The target is a fibronectin type III domain protein from [Eubacterium] siraeum CAG:80.

Target sequence: MRIAGKTRIPNVAKFTGSAVSASAVKLDWSKNDKATGYVIEQYKGGRWTEIKAVDNDVTEITVEGLAKGTAYTFRIKSVKTVDGADKSSEYASVKVKTAE

Starting binder sequence: GPLPEPSEDERRDARDMVRVSIRFEPSLAAALKALARAAHGSEAAKRAALAGLDENDRGMFMDMVEKYPDYFRDYIRRELQ

Every structure and binding effect described here is predicted by computation, not measured in a laboratory.

In the starting binder, D13 on helix 1 forms a salt bridge with target R75, and D63 on helix 4 rests against target G46. Do D13→P and D63→E help or harm binding?

Result: They harm it greatly, by prediction, and the starting design remains the running best. No reliable complex emerges. Proline removes the charge facing R75 and may distort the helix, although D63→E could contribute.

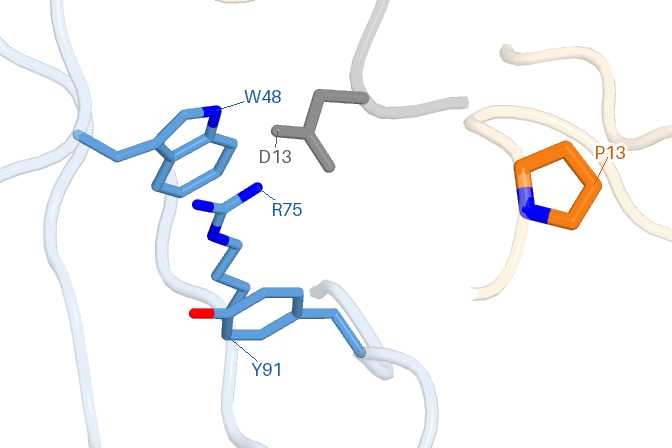
Binder D13→P near target W48, R75 and Y91, with the old side chain gray, the new one orange and target residues blue. In every panel, a dashed line is a polar contact in that particular model; the description keeps to bonds found in a majority of the models.

Binder V20 on helix 1 packs against target S93 and V94, while binder L28 on helix 2 has no steady contact. Could V20→A with L28→Y weaken the interaction?

Result: Unlikely; the pair is predicted to strengthen it, and this candidate becomes the running best. A20 touches only S93, and Y28 has no lasting contact. Binder R12 gains a salt bridge to target E90, and binder D16 engages target A92 and the S93 backbone, while binder M17 loses target Y43 and binder S21 its hydrogen bond to target K95. Alanine may let the helix settle closer, but neither edit is tested alone.

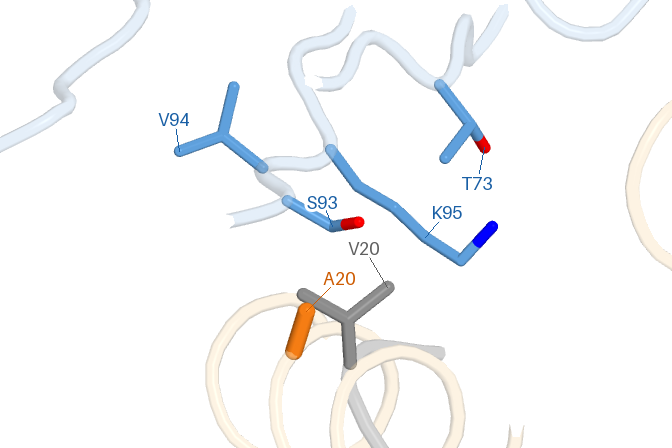
Binder V20→A beside target T73, S93, V94 and K95.

Binder R12 pairs with target E90 but lies near the like-charged target R8, and binder D16 touches target A92 and hydrogen-bonds to S93. Could R12→N with D16→Y boost affinity?

Result: No, predicted binding falls sharply, and both edits are dropped. The binder has no dependable placement. Asparagine cannot keep the salt bridge, and tyrosine may be too bulky to replace aspartate against the strand.

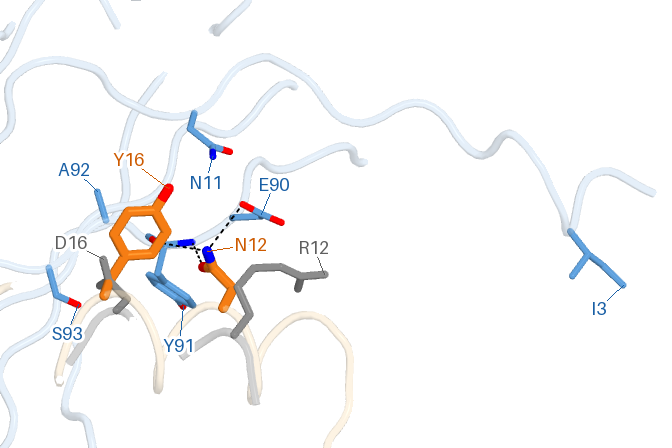
Binder R12→N and D16→Y near target E90, Y91, A92 and S93.

Binder M17, within helix 1, lies against target W48 and T73. Does M17→P help or harm?

Result: It does severe harm to predicted binding and is discarded. No convincing complex forms. Proline lacks both methionine's reach and the backbone NH that a helix needs, so packing and helix shape probably suffer together.

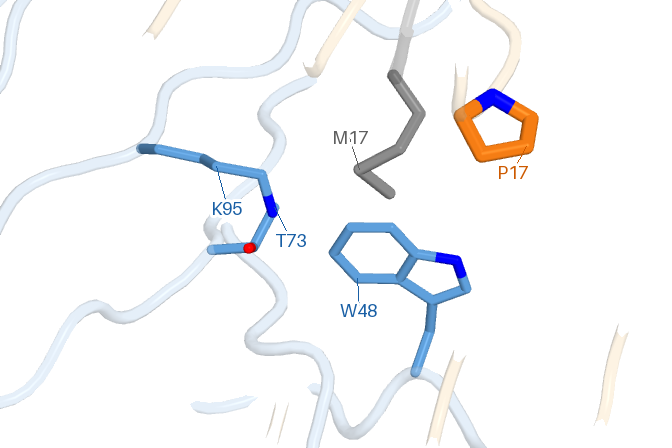
Binder M17→P near target W48, T73 and K95.

Binder F24 on helix 1 covers target A71, K95, V96 and K97, and binder N56 on helix 4 hydrogen-bonds to the A71 backbone. Could F24→Y with N56→I weaken binding?

Result: Yes, a large weakening is predicted, so the running best stands. The binder's position becomes uncertain. Isoleucine's side chain cannot hydrogen-bond, and tyrosine's hydroxyl may fit poorly here; either could be responsible.

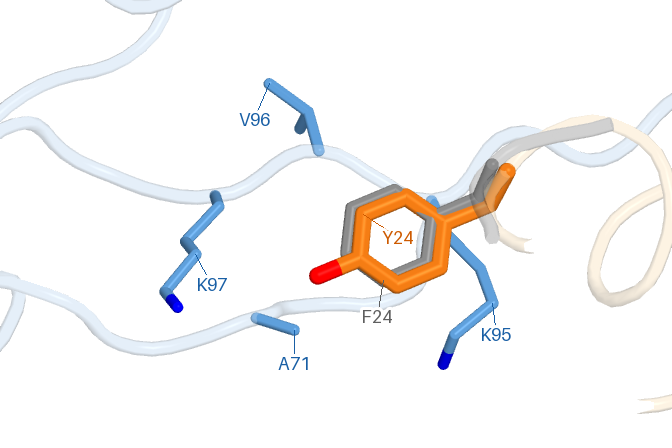
Binder F24→Y beside target A71, K95, V96 and K97.

On helix 1, binder S21 touches target K95, and binder I22 has no steady contact. Could S21→N with I22→V raise affinity?

Result: Yes, predicted binding rises greatly, making this the running best. N21 both touches and hydrogen-bonds to K95, while V22 stays out of contact. The binder shifts: its D13 meets target W48, and its R12 trades target E90 and R8 for Y91 and a position near the like-charged R75. Asparagine's longer reach is a plausible cause, though I22→V may share the credit.

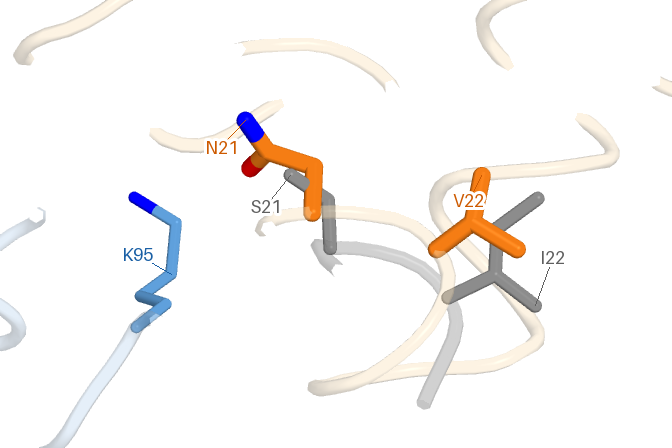
Binder S21→N and I22→V, shown with target K95.

Binder A31 on helix 2 makes no regular contact with the target. Does A31→H help or harm?

Result: Neither, really; predicted binding is about the same, and the edit is not kept. H31 also makes no steady contact, which may explain the tolerance. Binder N21 loses its packing against target K95 at no evident cost.

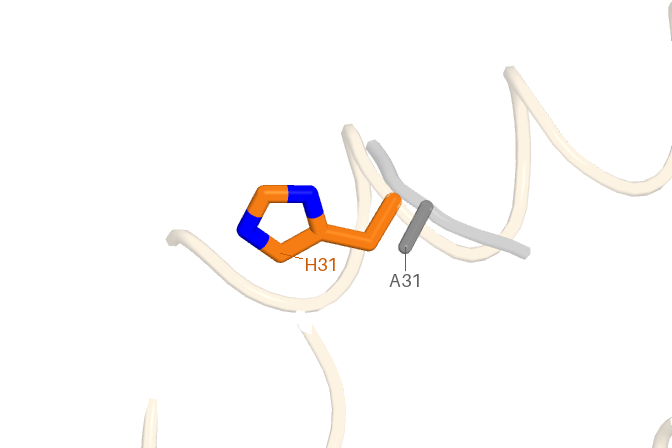
Binder A31→H, with no target residue close enough to draw.

Binder A20 sits against target S93 and V94, and binder F24 against target K95, V96 and K97. Could A20→H with F24→W weaken the interaction?

Result: Yes, it is expected to weaken greatly, and neither edit stays. No trustworthy arrangement is found. Two larger side chains, a helical turn apart, probably push the helix off the strand.

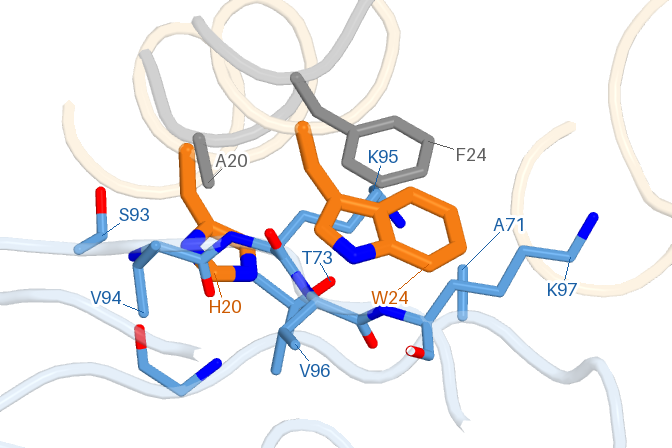
Binder A20→H and F24→W near target T73 and S93 through K97.

Binder D13 touches target W48 and pairs with R75, while binder A20 meets target S93 and V94. Could D13→S with A20→G boost affinity?

Result: No, the modelled interaction is far poorer, and the candidate is set aside. It has no well-defined docking position. Serine gives up the salt bridge, while glycine removes a packing methyl and tends to loosen helices.

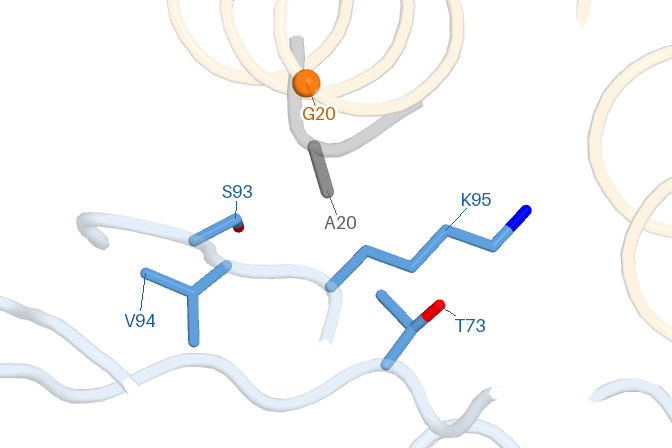
Binder A20→G beside target T73, S93, V94 and K95.

Binder D16 now forms a salt bridge with target R75, and its backbone hydrogen-bonds to target S93. Binder R23, also on helix 1, hydrogen-bonds to the backbone of target F15 and S93. Do D16→Q and R23→L help or harm?

Result: They harm predicted binding badly and are dropped. The complex cannot be modelled with confidence. Glutamine lacks the charge that suits R75, and leucine cannot replace arginine's hydrogen bonds, so two polar anchors probably go at once.

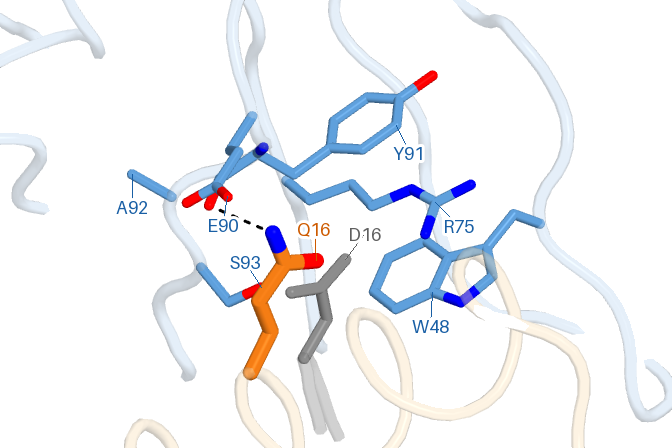
Binder D16→Q near target W48, R75, Y91 and S93.

Target K95 has a hydrogen bond with binder N21 and a salt bridge with binder D57 on helix 4. Could N21→D with D57→F weaken binding?

Result: Yes, the predicted loss is large, and the running best holds. No credible placement remains. Aspartate at 21 could in principle suit lysine, but it evidently does not rescue a candidate with a bulky, uncharged ring at 57.

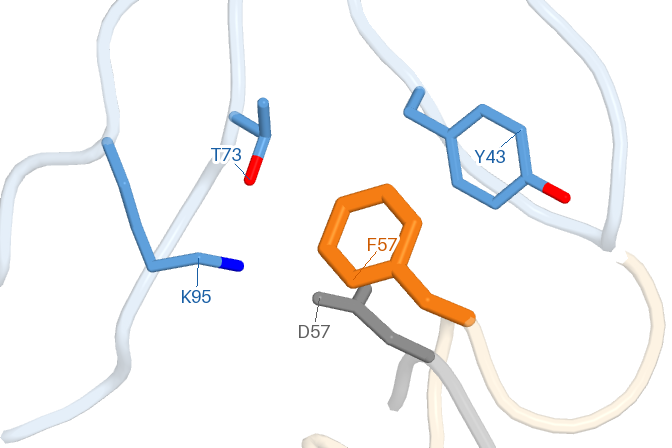
Binder D57→F near target Y43, T73 and K95.

Binder M17 now spans target Y43, W48 and T73, and binder A20 faces target S93 and V94. Could M17→Q with A20→V increase affinity?

Result: No, computed binding is much weaker, and both edits are discarded. Q17 keeps only W48, while V20 adds target K95. The binder shifts, its D16 losing packing on target R75 and a hydrogen bond to S93, and its R23 losing target F15. Polar glutamine probably suits the aromatic patch poorly, and valine may prop the helix up.

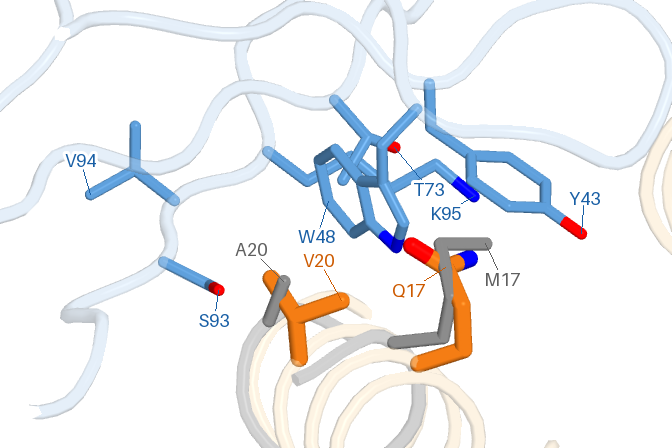
Binder M17→Q and A20→V near target Y43, W48, T73, S93, V94 and K95.

Binder D13 and D16 both form salt bridges with target R75, and they also contact target W48 and S93, respectively. Do D13→S and D16→Q help or harm?

Result: They harm predicted binding greatly and are not kept. S13 has no steady contact, and Q16 rests on target Y91. Binder R12 loses Y91, and binder F24 trades target V96 for A71. Leaving R75 without either acidic partner is the likely cause.

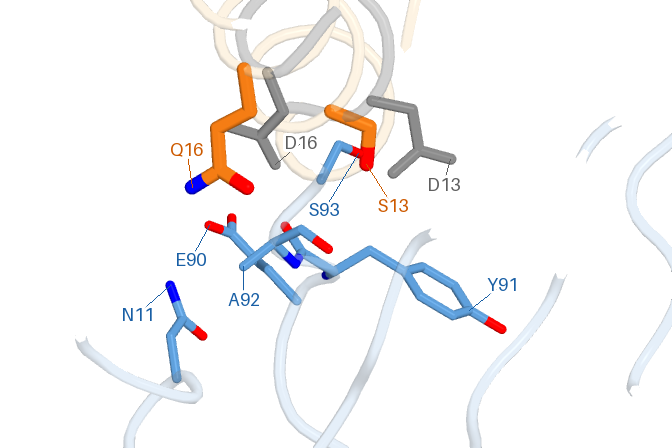
Binder D13→S and D16→Q near target E90, Y91, A92 and S93.

Binder A20 presents just a methyl group to target S93 and V94. Could A20→Y weaken the interaction?

Result: Yes, this edit alone is predicted to weaken it severely, so alanine stays. No reliable complex appears. There is probably too little room between helix and strand for a ring, consistent with the histidine candidate.

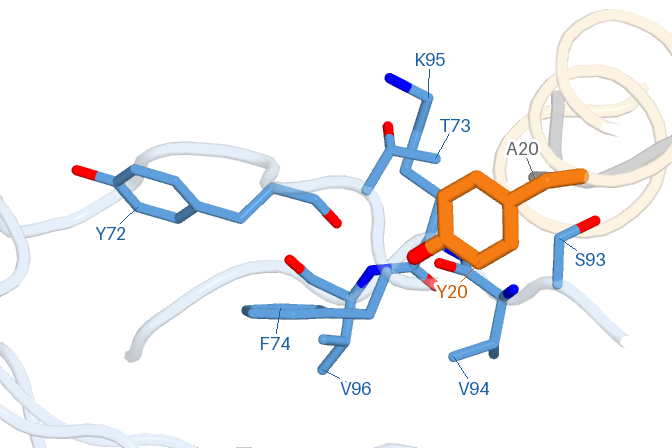
Binder A20→Y near target T73, F74, S93, V94 and K95.

Binder D13 contacts target W48 and R75, and binder M17 contacts target Y43, W48 and T73. Could the conservative edits D13→E and M17→L boost affinity?

Result: No, predicted binding drops steeply, and the running best is unchanged. E13 keeps the salt bridge and hydrogen-bonds to W48, but L17 touches only W48. The binder shifts, its R12 leaving target Y91 for E90 and its D9 pairing with target R8. The new salt bridges do not compensate, suggesting that side-chain length and shape matter at one or both edited positions.

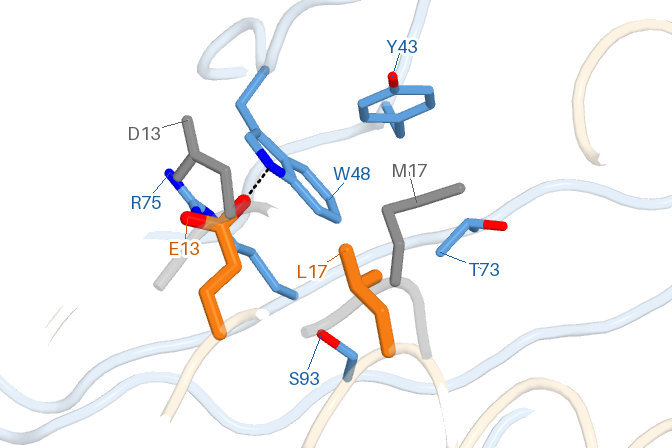
Binder D13→E and M17→L near target Y43, W48, T73 and R75.

Binder D16 pairs with target R75 and bonds through its backbone to target S93, while binder D70 on helix 5 has no steady contact. Do D16→S and D70→E help or harm?

Result: They harm predicted binding, plainly but not drastically, and are dropped. S16 keeps the S93 bond, touches target W48 and hydrogen-bonds to R75; E70 stays out of contact. Binder F24 loses target V96. A neutral hydrogen bond probably replaces the salt bridge only in part.

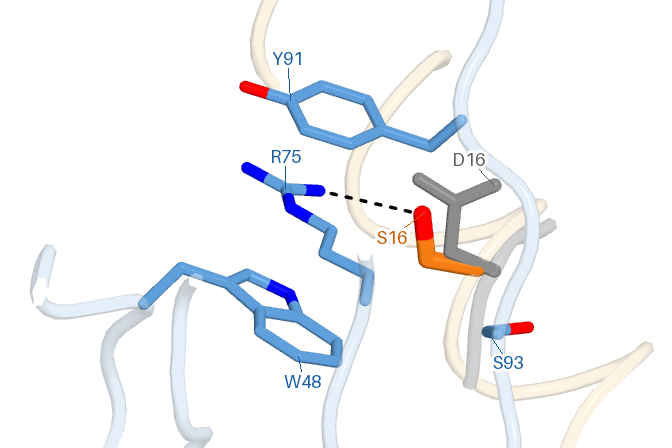
Binder D16→S near target W48, R75, Y91 and S93.

Binder A14 on helix 1 has no lasting contact with the target. Could A14→F weaken binding?

Result: Unlikely; it is predicted to strengthen it, and this candidate becomes the running best. F14 has no steady target contact either, so the contacts do not explain the gain. Better packing within the binder is one possibility.

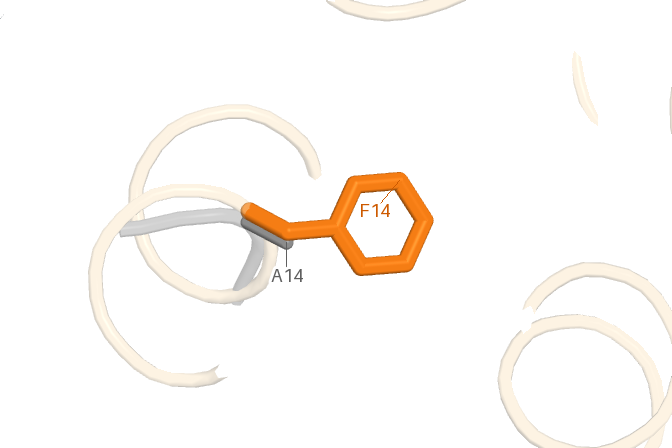
Binder A14→F, with no target residue close enough to draw.

On helix 1, binder R12 rests on target Y91 near the like-charged R75, and binder R19 just grazes target S93. Could R12→Y with R19→Q improve affinity?

Result: No, computed binding declines greatly, and both arginines stay. Y12 touches target E90 and hydrogen-bonds to the Y91 backbone, while Q19 has no steady contact. Binder D16 gains contacts with target A92 and S93, but both it and binder D13 lose target W48. That loss may outweigh any relief from charge repulsion.

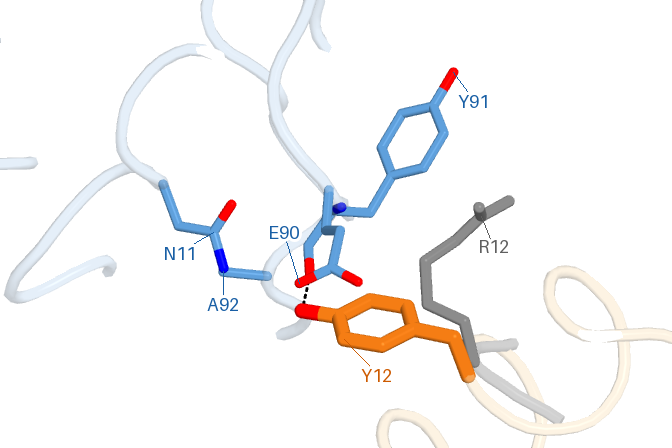
Binder R12→Y near target N11, E90, Y91 and A92.

Binder D13 packs against target W48, hydrogen-bonds to it through its backbone, and forms a salt bridge with target R75. Does D13→I help or harm?

Result: It harms predicted binding greatly and is discarded. The binder finds no dependable position. Branched, nonpolar isoleucine cannot pair with R75, and this single edit suggests that aspartate's charge and shape both suit the site.

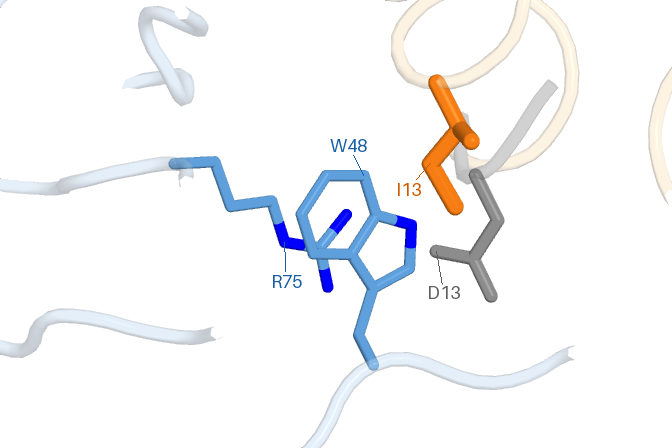
Binder D13→I beside target W48 and R75.

The best design overall carries A14→F, V20→A, S21→N, I22→V and L28→Y. It is predicted to bind far better than the start, with a confidently modelled interface.

Final binder sequence: GPLPEPSEDERRDFRDMVRANVRFEPSYAAALKALARAAHGSEAAKRAALAGLDENDRGMFMDMVEKYPDYFRDYIRRELQ

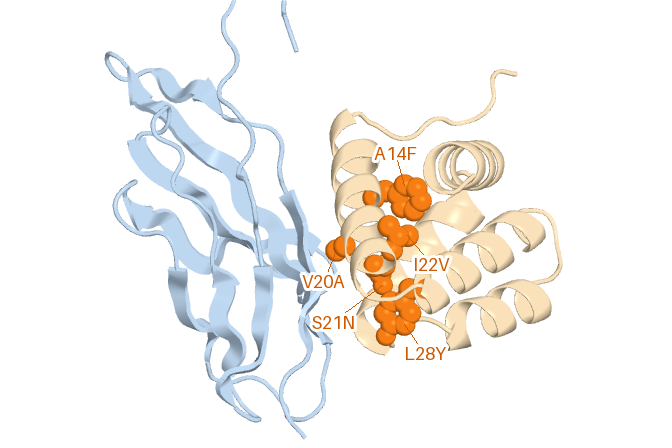
The final complex, with the target pale blue, the binder pale orange and side chains that differ from the start as orange spheres.

Against this target, the predictions favor binder helix 1 lying across the strands, with short acidic side chains, D13 and D16, beside target R75 and W48. Flexible, nonpolar M17 covers target Y43, W48 and T73, and M60 adds packing on Y43. Position 20 does best with alanine against target S93 and V94, while R12 rests on target Y91 and R23 hydrogen-bonds to the target backbone at F15 and S93.

Target K95 is the other focus. The favored design gives it a hydrogen bond from binder N21, salt bridges from D54 and D57, and aromatic packing from F24 and Y28. Phenylalanine at binder position 14 is also favored, without steady target contact.

The predictions argue against proline in helix 1, rings at position 20 and removing the acids that face R75 or K95. Even conservative replacements at 13, 17 and 24 fare poorly, though those come in paired edits, which leaves each one's share uncertain.